# Recognizing a loop-rich site on an I36 peptidase inhibitor

A surface that mixes aromatic, amide and charged side chains poses a problem of balance: a binder must cover nonpolar groups while compensating polar ones for the water they lose. The target, a family I36 peptidase inhibitor from Barrientosiimonas, presented such a mixture across its loops and strands.

Target sequence: MKIKTVRRTAAAAAVVGAAATGIALAPGAKADSSFTGPNGYISSSCSGSLINSGRLYSSNGTRHSTAQWRLYYSSSNGGTNCLVLNDNIWGSHDMTAAIRYAYNYNDGAKDSGVFANYAGASNLKNAAGRCIGITVSLTEHDGTVYSYNRESFHCG

Starting minibinder, 87 residues: MTEEELIEKIIELYDAMLEMSKEEMFELADEFLEEYGEDPEKLNDANFQFNSEHAEEYEEELKDDPEKLQDLKEANYYLTAKLMDKV

Computed backbone of the complex, before any changes:
Amino acid sequence: MKIKTVRRTAAAAAVVGAAATGIALAPGAKADSSFTGPNGYISSSCSGSLINSGRLYSSNGTRHSTAQWRLYYSSSNGGTNCLVLNDNIWGSHDMTAAIRYAYNYNDGAKDSGVFANYAGASNLKNAAGRCIGITVSLTEHDGTVYSYNRESFHCG
Amino acid sequence: MTEEELIEKIIELYDAMLEMSKEEMFELADEFLEEYGEDPEKLNDANFQFNSEHAEEYEEELKDDPEKLQDLKEANYYLTAKLMDKV
């Protein structure tokens, strides 16, 4: 009796040279653009309730067919906003999920690199009653960049 | 159906597709959406979680069969894009 192959989560080599084979675009250099400020942190998942979501667009306004960002809110830590970007397609892509206080690019969290499934979860604490901003992007294998940027919203 | 039960159905879908032609995969994706897409927001949540937790397993399993992997990726894209138009 043959046993069917059991599907299981393999440890993904999130930084794999196959997708970033160009010397000028080494994953290490790209991964170094990730950061956390005093009120930011990166987690494996978001907590709280989904409060917003959206899509990504190319410079010509073409919507990416599957990629979606999601924004969650939890009352923990003075109000925490948590951002994740899922490409909703298989394969590794250059992706960024960044969250910050509105117009303050020095405080928040940015997760950037070549990812198989998602960028983030990028968290911003102490956000109750403060406006926030987000930047999300995905570069397709043909080089087209899809993104969404919002400088100020969710001010309550 | 719960999100966990839907994720199991999505796994069954792609496992079945491993033995199919591309044309058969697209037909099965259409049938899947017809059968399980009555609550498209719930199916979208399951699909999002599936992609986050399981897609790499298929990529690893098929790393030595790039044509089949590409076909499966295209089927995944087809199903997901149609689902995203419903939510």

All structures and outcomes described here were computed rather than measured, and real binding may differ.

## Step 1: M84Q

The predicted interaction with the target suffered greatly from M84Q. In helix 4, the binder's M84 had rested against target R55 and Q68. Glutamine is similar in size but more polar, so lost nonpolar packing was a plausible cause, although the variant could not be placed reliably. The starting design remained the current lead.

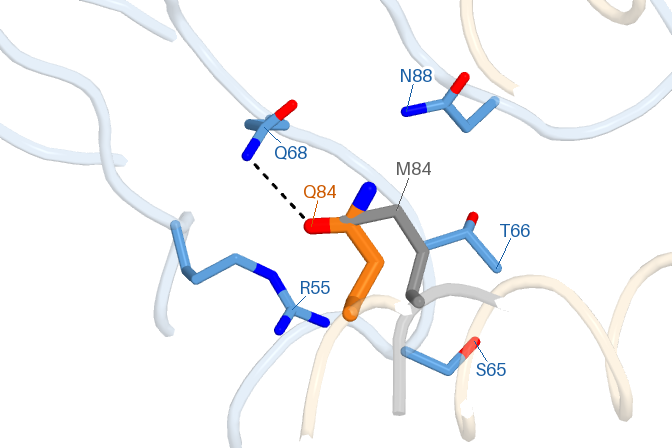
M84Q, with the old side chain in gray, the new one in orange, and target R55, S65, T66, Q68 and N88 in blue. In every panel, a dashed line is a polar contact in that particular model; the discussion ignores those that don't recur across predictions.

## Step 2: S52V

S52V was evaluated for its effect on binding, and the prediction was favorable. Serine in helix 3 had only grazed target N117 and Y118, whereas valine settled against Y118 in a shifted pose. Its methyl groups probably suited the aromatic ring better than a hydroxyl did. The replacement was kept.

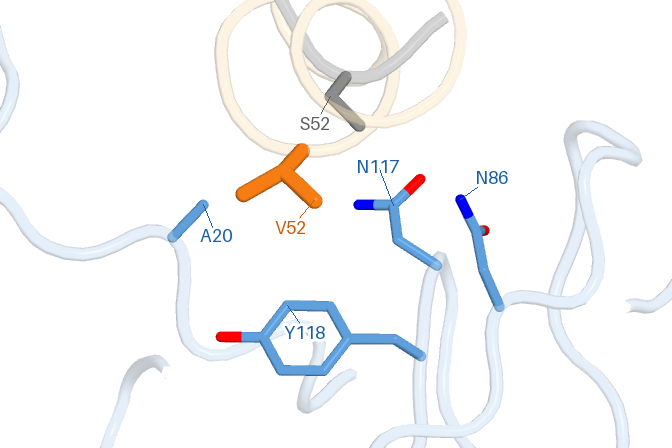
S52V beside target N86, N117 and Y118.

## Step 3: K73L

The expected effect of K73L was stronger binding. Both side chains reached from helix 4 to target W90, but leucine presumably covered the indole without bringing a charge alongside it. As the pose adjusted, binder F48 met target Y118, binder V52 met target N117, and binder N76 hydrogen-bonded to the W90 backbone. L73 joined the current lead.

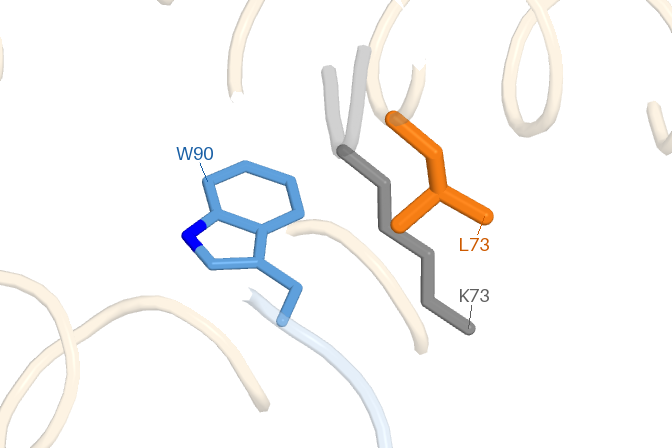
K73L beside target W90.

## Step 4: A55S

Next came A55S, which left predicted binding essentially unchanged. Alanine and serine at this helix 3 position both lay against target W90, suggesting that the hydroxyl was tolerated but added little. The current lead kept alanine.

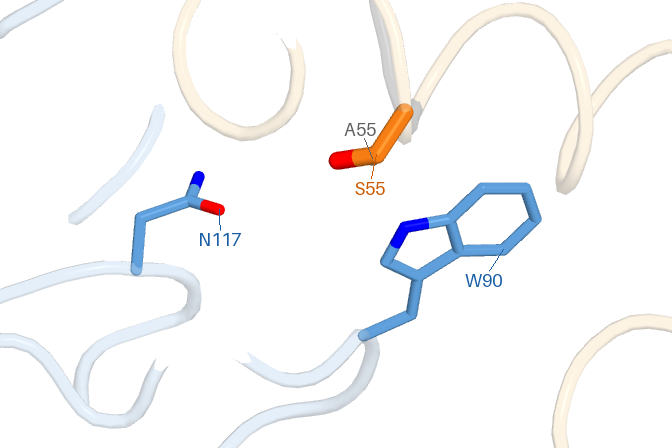
A55S near target W90 and N117, with the old binder laid onto the new pose.

## Step 5: T80M

With T80M in place, modelled binding was about the same as for the current lead. The pose moved, yet the longer, flexible methionine in helix 4 met the same target residues as threonine, T66 and N88. The variant was not adopted.

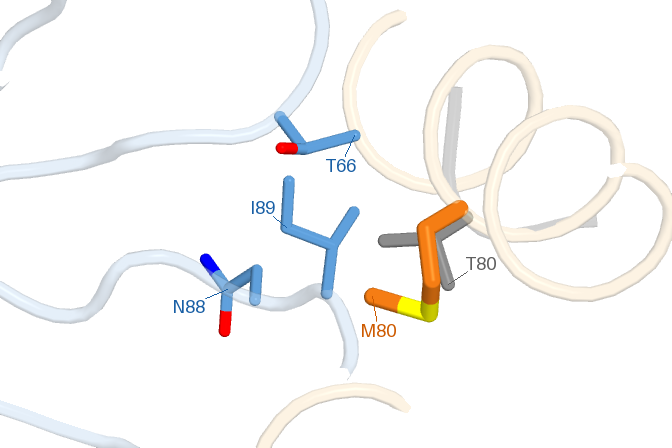
T80M beside target T66, N88 and I89.

## Step 6: E12K and D45R

The E12K and D45R variant, set against the current lead, was predicted to be a far weaker binder. E12 in helix 1 had brushed target K4, and D45 in helix 3 had formed a salt bridge with target R70. Neither new residue held a steady contact. Exchanging that ion pair for like charges seemed the likelier cause, but neither reversal was tested alone. Both were discarded.

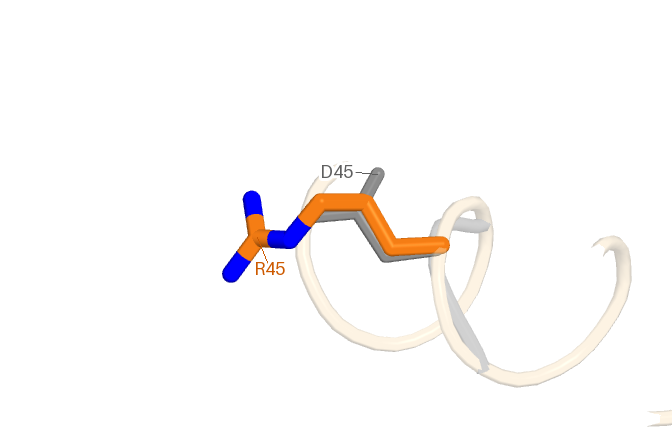
D45R, with the old binder laid onto the new pose and no target residue close enough to draw.

## Step 7: N44S

The computed interaction suffered with N44S. Asparagine in helix 3 had hydrogen-bonded to target Q68, while serine, probably too short to substitute, only skimmed target R70. Binder F48 gained contact with target N117, but binder N76 lost its bond to the target backbone and binder M84 left target R55. Asparagine stayed.

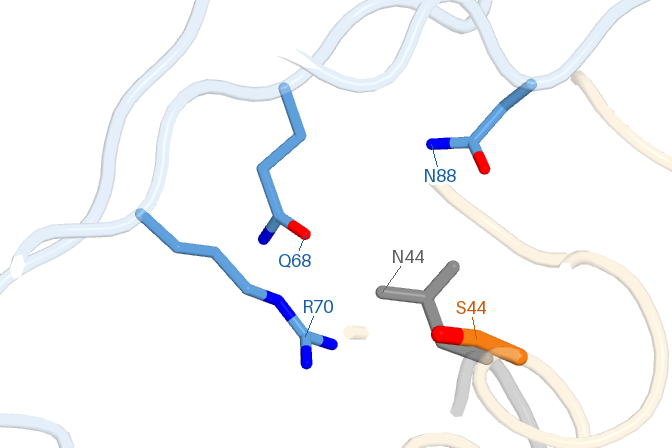
N44S beside target Q68, R70 and N88.

## Step 8: A55S and T80M

A55S and T80M were evaluated together, and the predicted effect on binding was favorable. Binder S55 still lay against target W90, and binder M80 against target T66 and N88. Neither replacement had helped alone, and their unchanged partners did not explain the joint gain, although the pose shifted. Both were carried forward.

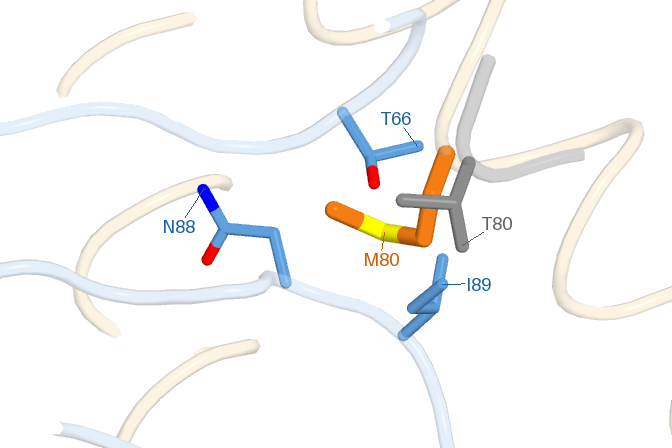
T80M in the double variant, beside target T66, N88 and I89.

## Step 9: Y14N

Binding was expected to weaken with Y14N. Tyrosine in helix 1 had leaned on target W90, which the smaller asparagine scarcely reached. Binder E59 moved against W90, while binder N76 lost its hydrogen bond to that residue's backbone. Reduced cover of the indole probably contributed, and tyrosine was retained.

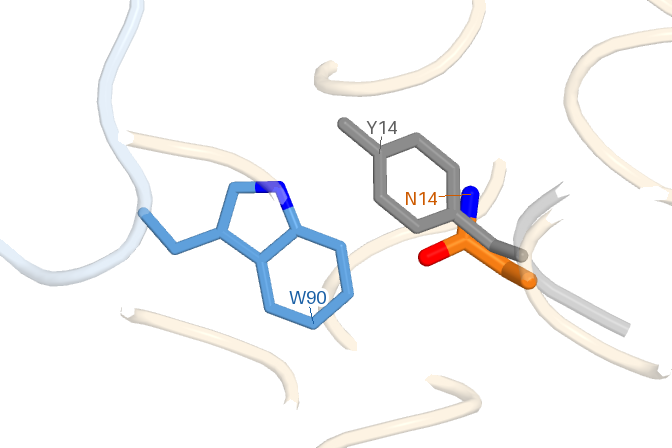
Y14N beside target W90.

## Step 10: D85E

As for D85E, it made no appreciable difference to predicted binding. Either acid in helix 4 formed a salt bridge with target R63, suggesting that charge mattered more than reach. The current lead kept aspartate.

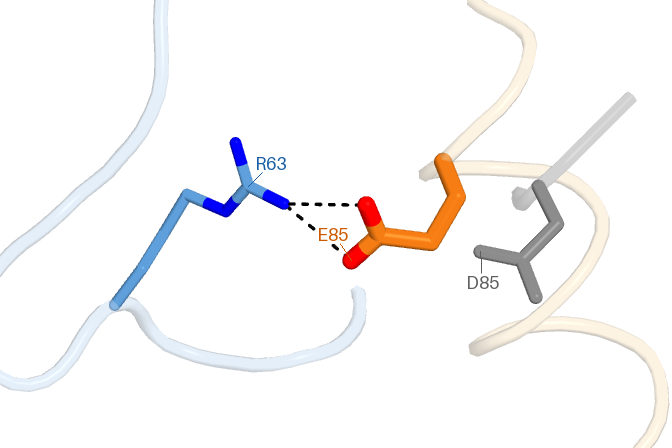
D85E beside target R63.

## Step 11: F48I

With F48I in place, modelled binding was stronger than for the current lead. Phenylalanine in helix 3 had contacted target N86 and Y118, and isoleucine kept only N86. In the new pose, binder N44 exchanged its hydrogen bond to target Q68 for bonds to target R70 and N88, while binder M84 lost its packing against target R55. The smaller hydrophobe may have let its polar neighbor seat better. I48 was adopted.

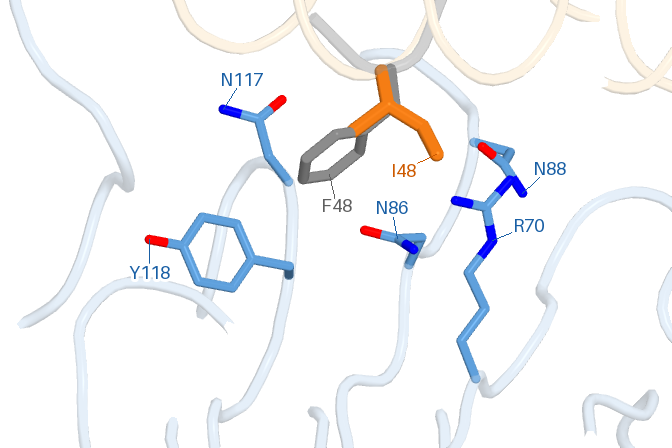
F48I among target R70, N86, N88, N117 and Y118.

## Step 12: Y14R and I48F

Set against the current lead, the Y14R and I48F variant was a far weaker binder in the prediction. Binder R14 still touched target W90, and F48 regained target Y118. Binder N44 returned from target R70 and N88 to Q68, and binder N76 lost its bond to the target backbone. New links from binder E41 to target R70 and binder E59 to target G91 apparently did not compensate. Undoing step 11 probably explained part of the loss, and a charge beside the indole may have added to it. Neither replacement was kept.

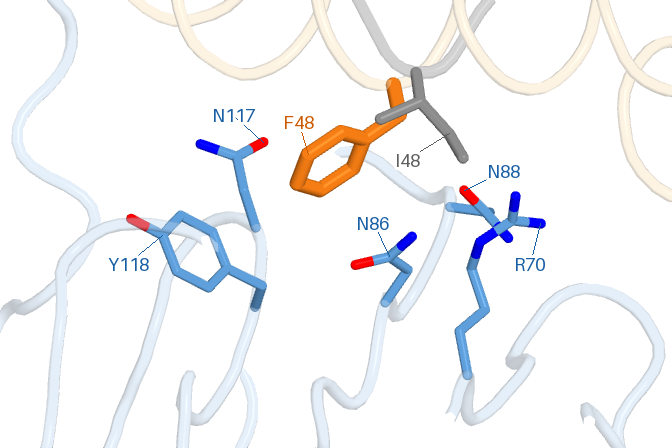
I48F among target R70, N86, N88, N117 and Y118.

## Step 13: A81I

The predicted interaction suffered from A81I. Like alanine, isoleucine in helix 4 only grazed target S65 and T66, so the added bulk bought no packing. Elsewhere, binder N51 gained a backbone hydrogen bond to target N117, but binder N44 lost its bond to target N88, a possible indirect cause. Alanine stayed.

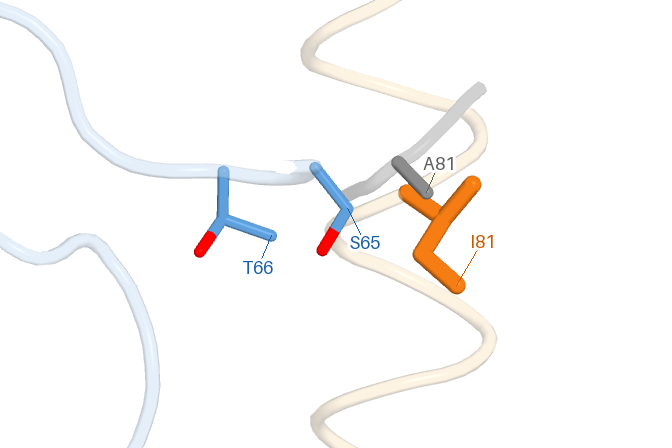
A81I beside target S65 and T66.

## Step 14: N44M

When N44M was evaluated for binding, the prediction was strongly unfavorable. Asparagine had hydrogen-bonded to target R70 and N88, a role for which methionine's thioether is poorly suited. No dependable pose emerged, so this explanation remained an inference. The replacement was rejected.

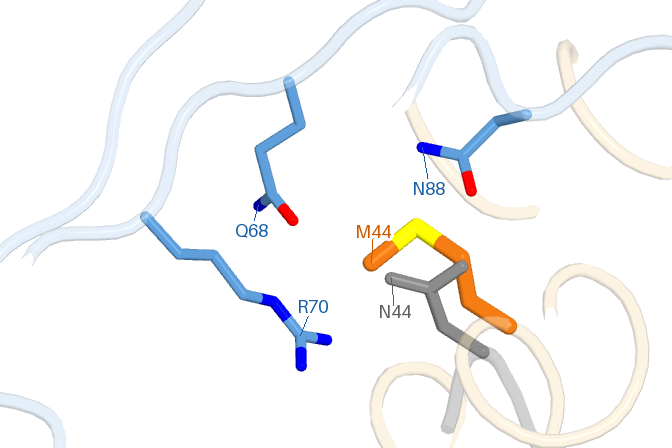
N44M near target Q68, R70 and N88, with the variant laid onto the earlier design's pose.

## Step 15: D85E

The expected effect of D85E, now alongside I48, was neither stronger nor weaker binding. The salt bridge to target R63 again survived a change of pose, perhaps because the flexible arginine accommodated either length. Aspartate was retained.

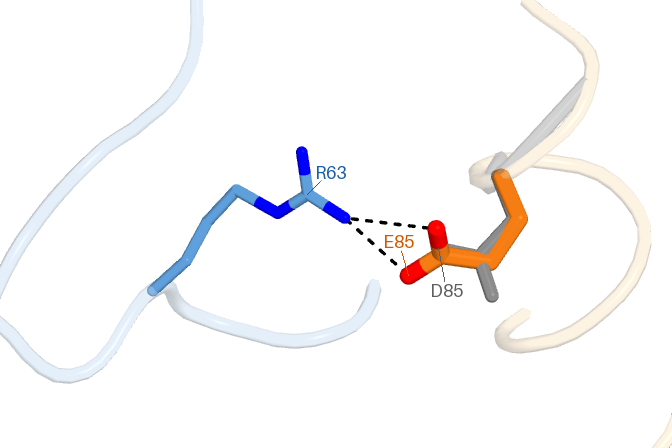
D85E near target R63, with the old binder laid onto the new pose.

## Step 16: I48S

Then came I48S, which badly hurt predicted binding. Isoleucine had pressed against target N86, whereas serine hardly reached N86 or N88. Binder N44 lost its bonds to target R70 and N88, although binder E41 paired with R70 and binder M80 met target T66. Serine probably offered too little nonpolar bulk to hold this region in place, and isoleucine stayed.

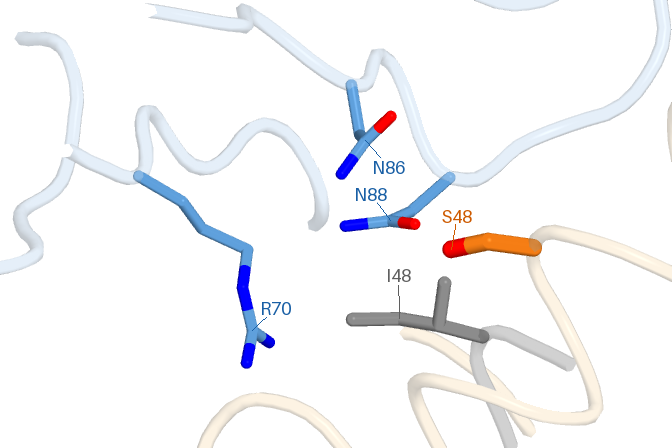
I48S beside target R70, N86 and N88.

## What this target asked of a binder

The best design was the lead from step 11, carrying F48I, S52V, A55S, K73L and T80M. It was predicted to bind far better than the start, with a confidently modelled interface.

Final sequence: MTEEELIEKIIELYDAMLEMSKEEMFELADEFLEEYGEDPEKLNDANIQFNVEHSEEYEEELKDDPEKLQDLLEANYYLMAKLMDKV

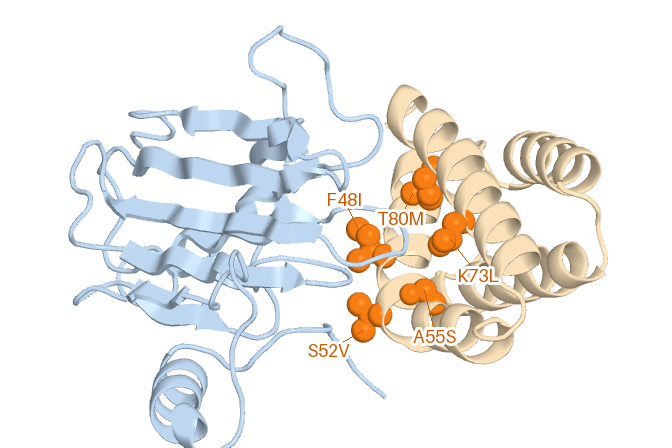
The final complex, with the target in pale blue, the binder in pale orange and side chains that differ from the start as orange spheres.

The predictions favored a largely nonpolar enclosure for target W90, built from binder Y14, F50, Y58, L72 and L73, with hydrogen bonds from N51 and N76. Nearby, they favored branched hydrophobes, with binder I48 on target N86 and binder V52 on target N117 and Y118. Binder S55 and M80 helped only as a pair, while binder Y77 and M84 covered the region around target T66.

Among polar contacts, the predictions favored an amide at binder position 44 facing target R70 and N88, an acid at 45 for R70, and either acid at 85 for target R63. On the binder, they disfavored serine or methionine at 44, serine or phenylalanine at 48, asparagine at 14, isoleucine at 81, glutamine at 84, and the paired charge reversals at 12 and 45.